A binder for this isochorismatase-like domain-containing protein from Nostocaceae faces a surface of mixed chemistry. Acidic side chains sit beside greasy and aromatic ones, and loops leave backbone groups exposed. How can a small protein bury the oily parts without stranding the polar ones away from water?

The target sequence: MSEILLVVDMQNGFMPNKCRHIIPTVIKLIERFLEAGKLVEFTKFINTADSNYVKLIHWSSLIREPETSIIDELQPYIHNIFDKPYYSAFTENFSSFILINQISKIYLCGVETDSCIFKTAIDSFERGIEPVIIEDACFSAGGQQAHDAGIFLLKRNIGKNQIQMSNQILENIS

The starting design, a 63-residue minibinder: MSELQRAIANIDTSDSRRRALIFLWQQRKAGHGITKDQIPALNLAMNRGDRAEVERLAAEIAR

Every substitution is in the binder, and each candidate is compared with the parent sequence, the best design up to that point. The structures and binding effects are model predictions, so experiments might tell a different story.

## A smaller aromatic

What happens with W25F in helix 2? The candidate is predicted to bind worse. Both rings rest against target E31, L34 and E35. Phenylalanine may bury less surface, but the unchanged partners offer no clear explanation.

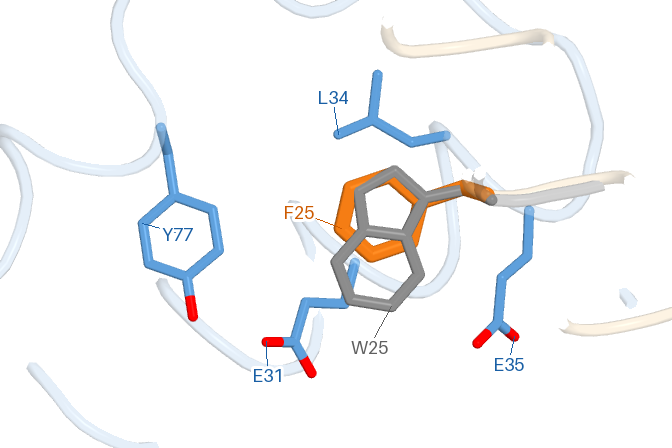
W25F beside target E31, L34, E35 and Y77, with the old side chain gray, the new one orange and target residues blue. Each close-up shows one of several predicted models, with close polar atoms joined by dashes; some don't hold up in repeat predictions, and the text doesn't count them.

## Two acids and a tryptophan

How do L21E and R28W in helix 2 fare with P40D in helix 3? They are predicted to destabilize the complex severely, leaving no reliable binding arrangement. In the parent, L21 grazes target H79, R28 grazes target E35 and P40 leans on target Y77. Adding acids near an acidic surface could be costly, though the tryptophan may contribute too.

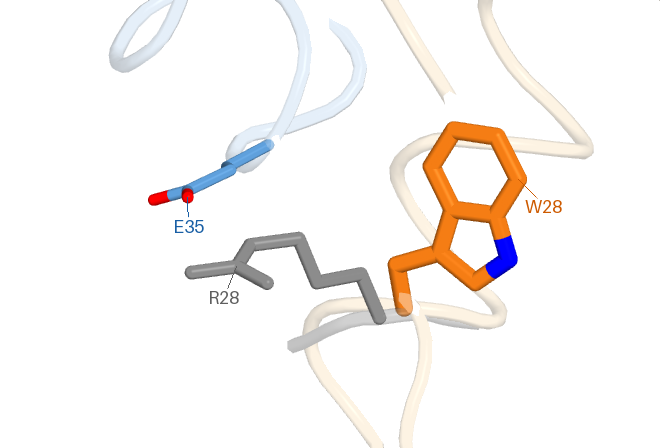
R28W near target E35, overlaid on the parent's pose.

## Trimming two side chains

What about R18K, in the loop before helix 2, with I22A in that helix? Predicted binding is far worse. R18 lies against target L39, H79 and F97, hydrogen-bonds to H79 and forms a salt bridge with E41. Lysine keeps the charge but retains only contact with H79, while alanine loses isoleucine's contact with target G37. Either loss could matter.

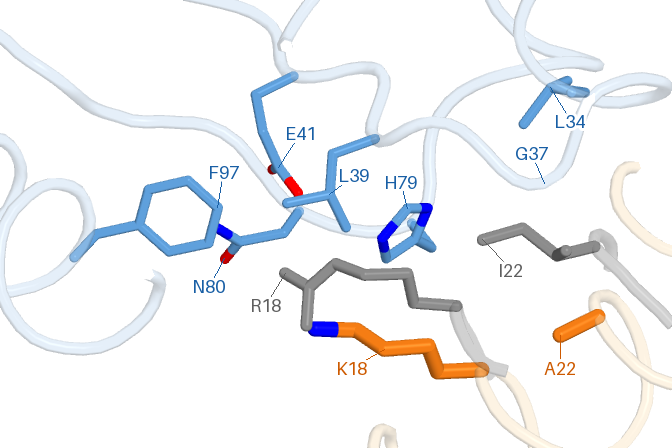
R18K and I22A among target G37, L39, E41, H79 and F97.

## A pair of lysines

Does the site accept R17K in the loop and Q26K in helix 2? The pair is predicted to bind much worse. Position 17 still meets target H79. Q26 brushes target L34 through G37, whereas lysine settles against G37, and the binder's K29 loses target E35. A charge may be awkward beside this turn, though its effect is not isolated.

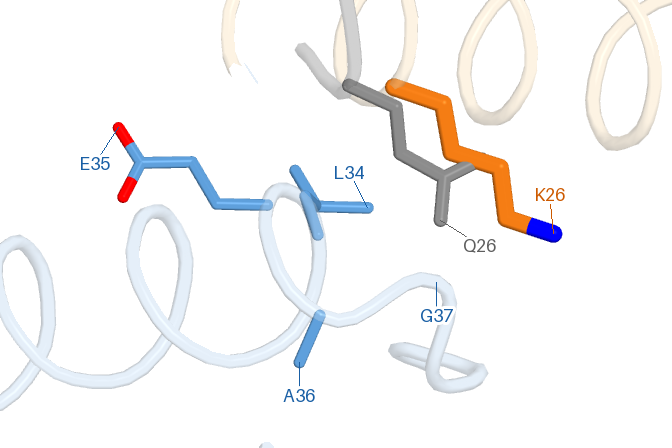
Q26K beside target L34, E35, A36 and G37.

## An amide at 22

Can glutamine replace isoleucine in helix 2, as I22Q? It is predicted to destabilize the complex. Firm contact with target G37 gives way to glancing ones with G37, K38 and L39. The binder's R18 also loses target F97, and its K29 loses E35. Glycine leaves room for close approach, which a branched hydrocarbon probably exploits better than an amide.

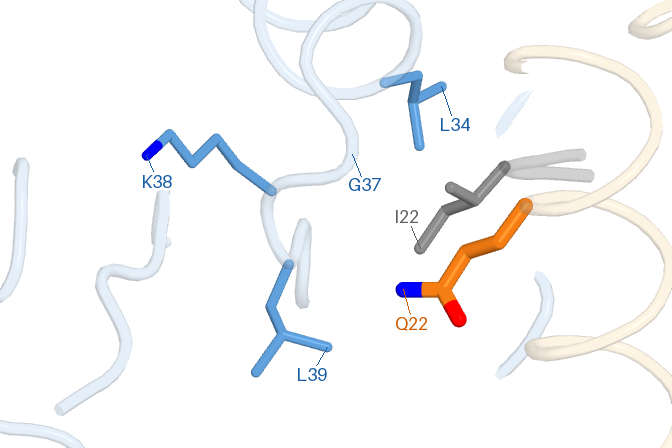
I22Q near target L34, G37, K38 and L39.

## Leucine at 26

What does Q26L do alone? The candidate is predicted to bind far worse, and its placement becomes uncertain. Glutamine only skims target L34 through G37, so the size of the effect is surprising. Backbone carbonyls at the end of that target helix may favor a neighbor able to donate hydrogen bonds.

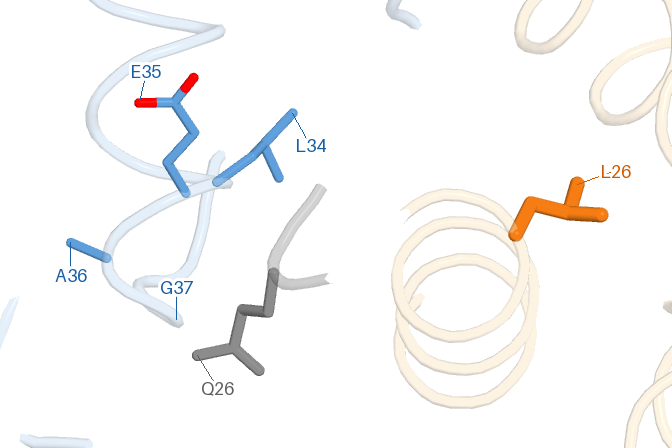
Q26L overlaid on the parent's pose, next to target L34 through G37.

## Along helix 3

How does helix 3 take K36Y, N43D and L44Y? Together they are predicted to destabilize the complex greatly, with no dependable pose. In the parent, K36 lightly meets target E31, L44 covers target Q75 and P76, and N43 hydrogen-bonds to the backbone of target P76 and I78. Aspartate cannot donate such bonds, making it a suspect alongside the bulky tyrosines.

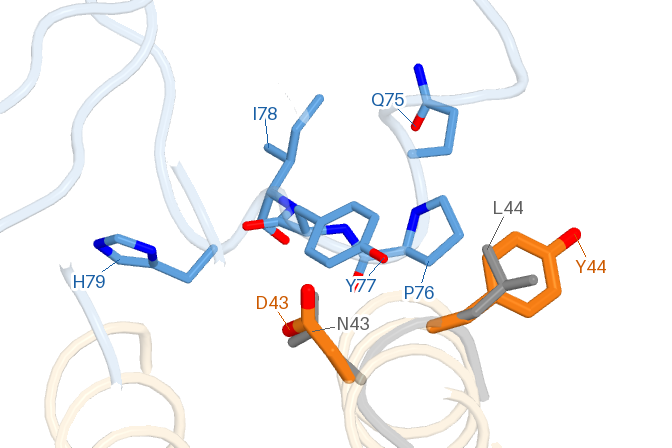
N43D and L44Y overlaid on the parent's pose, beside target Q75 through H79.

## Three nonpolar replacements

What follows from R17V, Q26A and N47I, spread across the loop and helices 2 and 3? Binding is predicted to be much worse, and no convincing arrangement emerges. The parent's R17 rests on target H79, and its N47 hydrogen-bonds to the backbone of target Q75 and I78. Isoleucine cannot supply those bonds, but the lost arginine or Q26 amide could also be responsible.

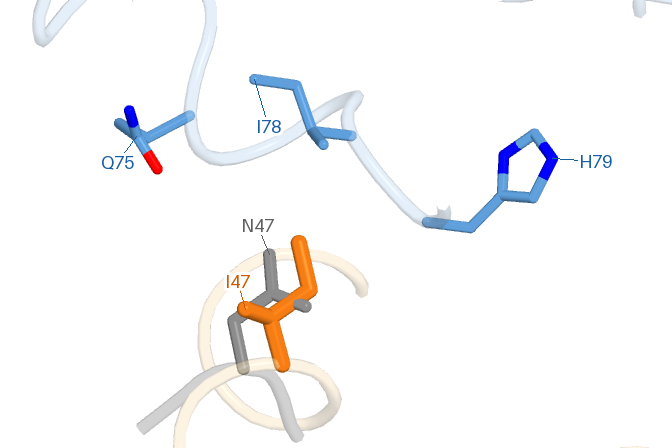
N47I overlaid on the parent's pose, near target Q75, I78 and H79.

## Reversing a charge

How does R18K do with K29E in helix 2? This combination is predicted to destabilize the complex sharply and cannot be placed with confidence. K29 lies on target E35 and near the like-charged target R32. Glutamate might relieve one repulsion only to create another, while arginine's network around target E41 and H79 is again disturbed.

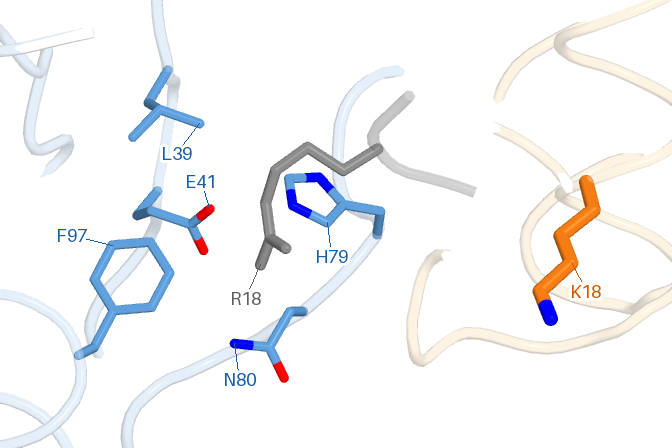
R18K overlaid on the parent's pose, among target L39, E41, H79 and F97.

## Proline and glutamine in the loop

What do S14P and R18Q bring to the loop? The candidate is predicted to bind better and becomes the parent sequence. Q18 gives up the salt bridge and target F97, but keeps L39 and hydrogen-bonds to E41, H79 and the backbone of V40. The binder's I22 gains target L34. Proline touches target N80 more lightly than serine and may stiffen the loop. The credit is shared.

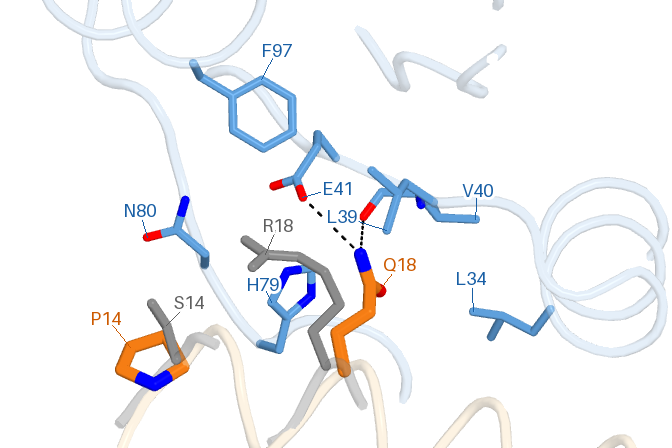
R18Q and S14P near target L39, V40, E41, H79 and N80.

## A greasier helix 2

Where do Q26V and R28L lead? Predicted binding is far worse. In the new parent, R28 forms a salt bridge with target E35, which leucine cannot replace. Valine, like glutamine, only brushes the target. The binder's I22 trades target L34 for L39 and its P40 loses Y77, suggesting that the helices shift.

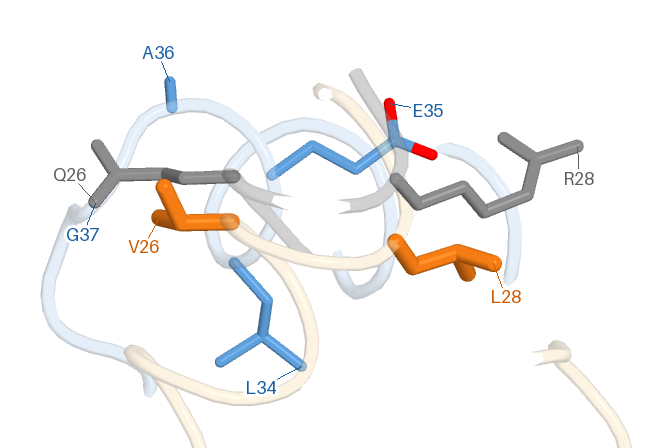
Q26V and R28L beside target L34 through G37.

## An amide at 44

What is the effect of L44Q in helix 3? It is predicted to destabilize the complex. Leucine covers target Q75 and P76, while glutamine keeps only P76. A nonpolar side chain seems to suit this patch better.

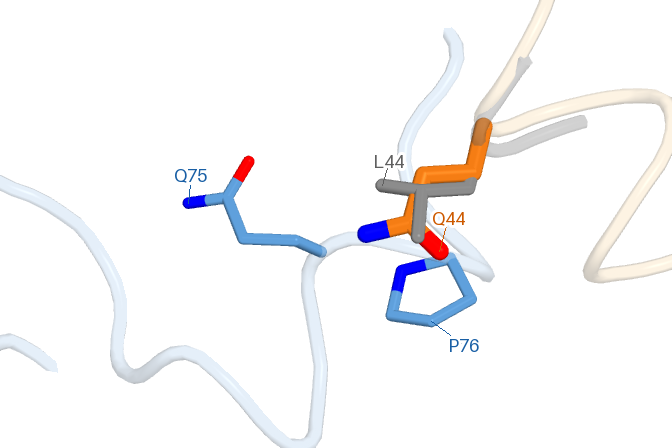
L44Q next to target Q75 and P76.

## Branching near the backbone

How do Q26I and L44V work together? They are predicted to bind much worse, with the binder's position left in doubt. The amide near target E35 disappears, and valine has less reach toward target Q75 and P76. Both new residues also branch at the beta carbon, which helices tend to dislike.

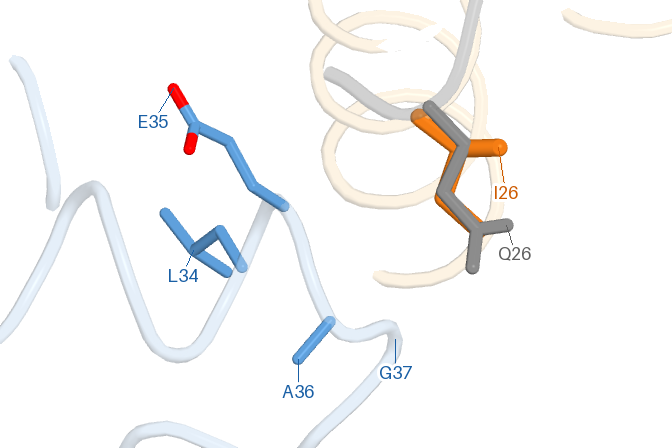
Q26I near target L34 through G37.

## A ring at 40

What does P40F do in helix 3? It is predicted to stabilize the complex and is carried forward. Proline meets only target Y77, whereas phenylalanine spans P76 and Y77. The binder's W25 also gains Y77, and its Q26 settles against target E35. This aromatic cluster apparently outweighs the losses, which include Q18's hydrogen bond to target E41 and L44's contact with Q75.

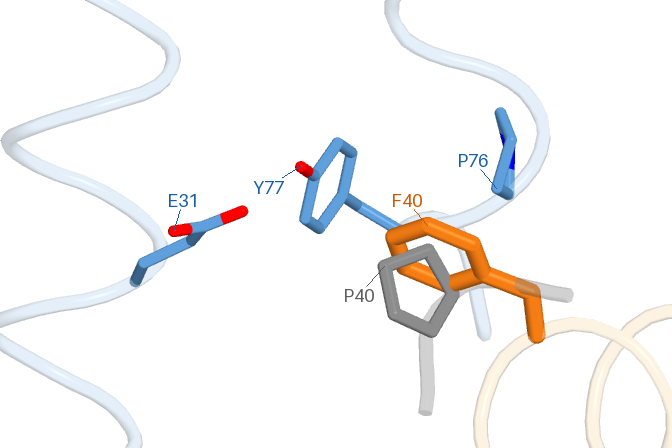
P40F beside target E31, P76 and Y77.

## Helix 2 and the following loop

How does this parent respond to W25F, K29A and H32K? Predicted binding is about the same, so the parent stays. F25 keeps target E31, L34 and Y77 but releases E35, which A29 still touches. Loop position 32 has no lasting target contact either way. The binder's L21 gains target L34 while its R28 loses the E35 salt bridge, so gains and losses may cancel.

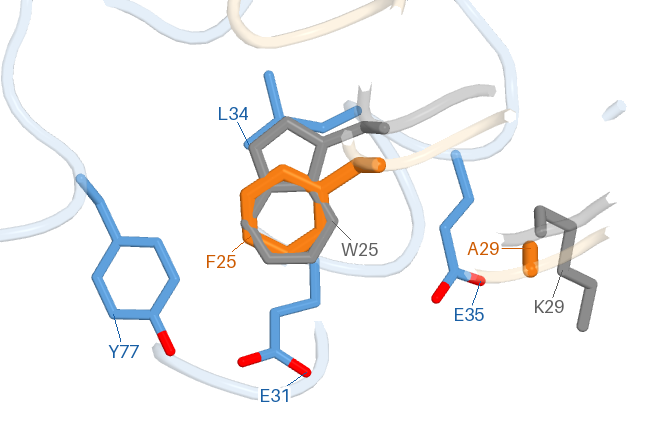
W25F and K29A near target E31, L34, E35 and Y77.

## Longer side chains

What comes of Q18M, F40W and N47K? They are predicted to destabilize the complex substantially. Methionine loses target L39 and the hydrogen bonds to V40 and H79. Tryptophan keeps phenylalanine's partners, and lysine adds contacts along target Q75, I78 and H79. Position 18 is therefore a plausible culprit, though the binder's R17, I22 and R28 lose interactions too.

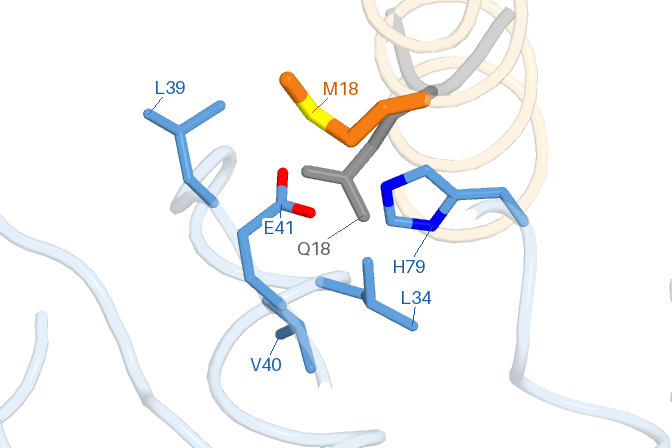
Q18M among target L34, L39, V40, E41 and H79.

## Bringing in helix 1

What if W25F and K29A come with A9L in helix 1? This candidate is predicted to bind better and becomes the parent. F25 again releases target E35, which A29 still touches. The binder's L21 gains target L34 and Y77 and its I22 gains K38, although Q18 loses its hydrogen bonds.

Position 9 makes no sustained target contact before or after. Since the same pair was neutral alongside H32K, leucine may help the binder's own fold, or keeping H32 may matter. The contacts cannot decide this.

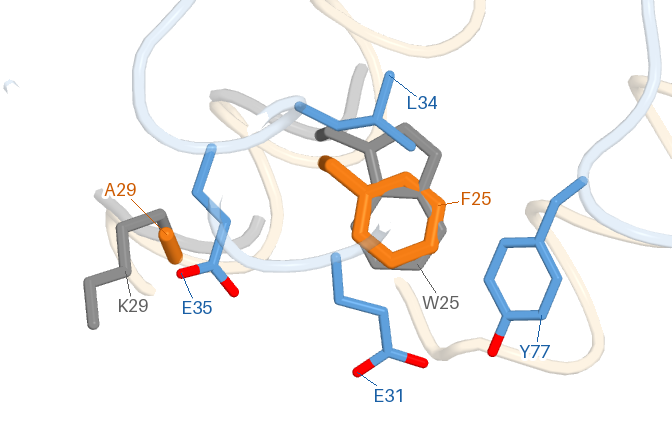
W25F and K29A with target E31, L34, E35 and Y77.

## Alanine at 19

What does R19A do in the loop? Binding is predicted to be far worse. Neither residue holds a target contact, and the binder's Q18 even regains a hydrogen bond to target E41. The contacts do not explain this result, though arginine might support the loop's shape or the overall charge balance.

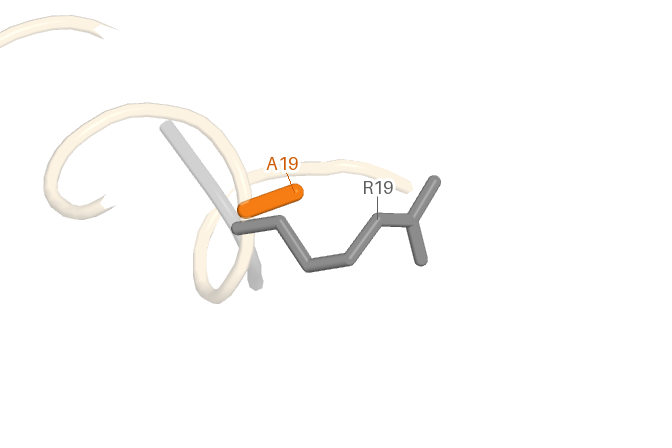
R19A, with no target residue close enough to be drawn.

## What this target wants

The best design carries A9L, S14P, R18Q, W25F, K29A and P40F. It is predicted to bind far better than the starting design, with a confidently modelled interface.

Its sequence: MSELQRAILNIDTPDSRQRALIFLFQQRAAGHGITKDQIFALNLAMNRGDRAEVERLAAEIAR

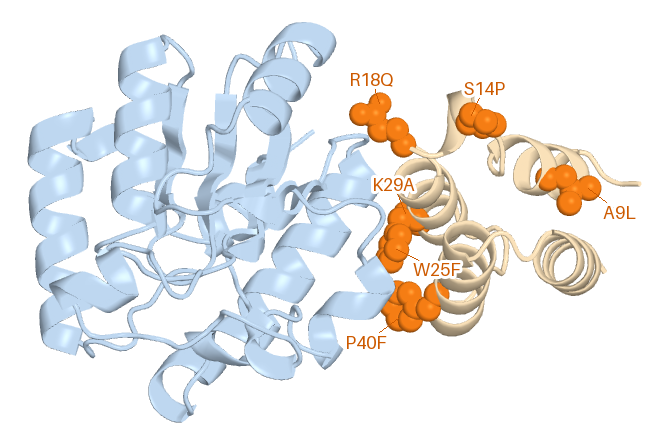
The final complex, with the target pale blue, the binder pale orange and side chains that differ from the start as orange spheres.

The predictions favor a nonpolar center, with binder L21, I22, F25 and F40 covering target L34, the G37 loop, P76 and Y77. Phenylalanine at 40 helps by itself. At 25 it is unfavorable alone in the starting design and is retained only in combination.

Around that center, they favor amides facing target backbone. In the final model, binder Q26 hydrogen-bonds to E35, N43 to P76 and I78, and N47 to I78. Binder K36 forms a salt bridge with target E31, while R17 and Q18 rest against H79 and L39, respectively.

The changes to avoid, by these predictions, are glutamine at 22 or 44, alanine at 19 and replacing Q26, since every candidate that does so is predicted to bind far worse. Added acids, and lysine or methionine at 18, also look unfavorable, but appear only alongside other substitutions.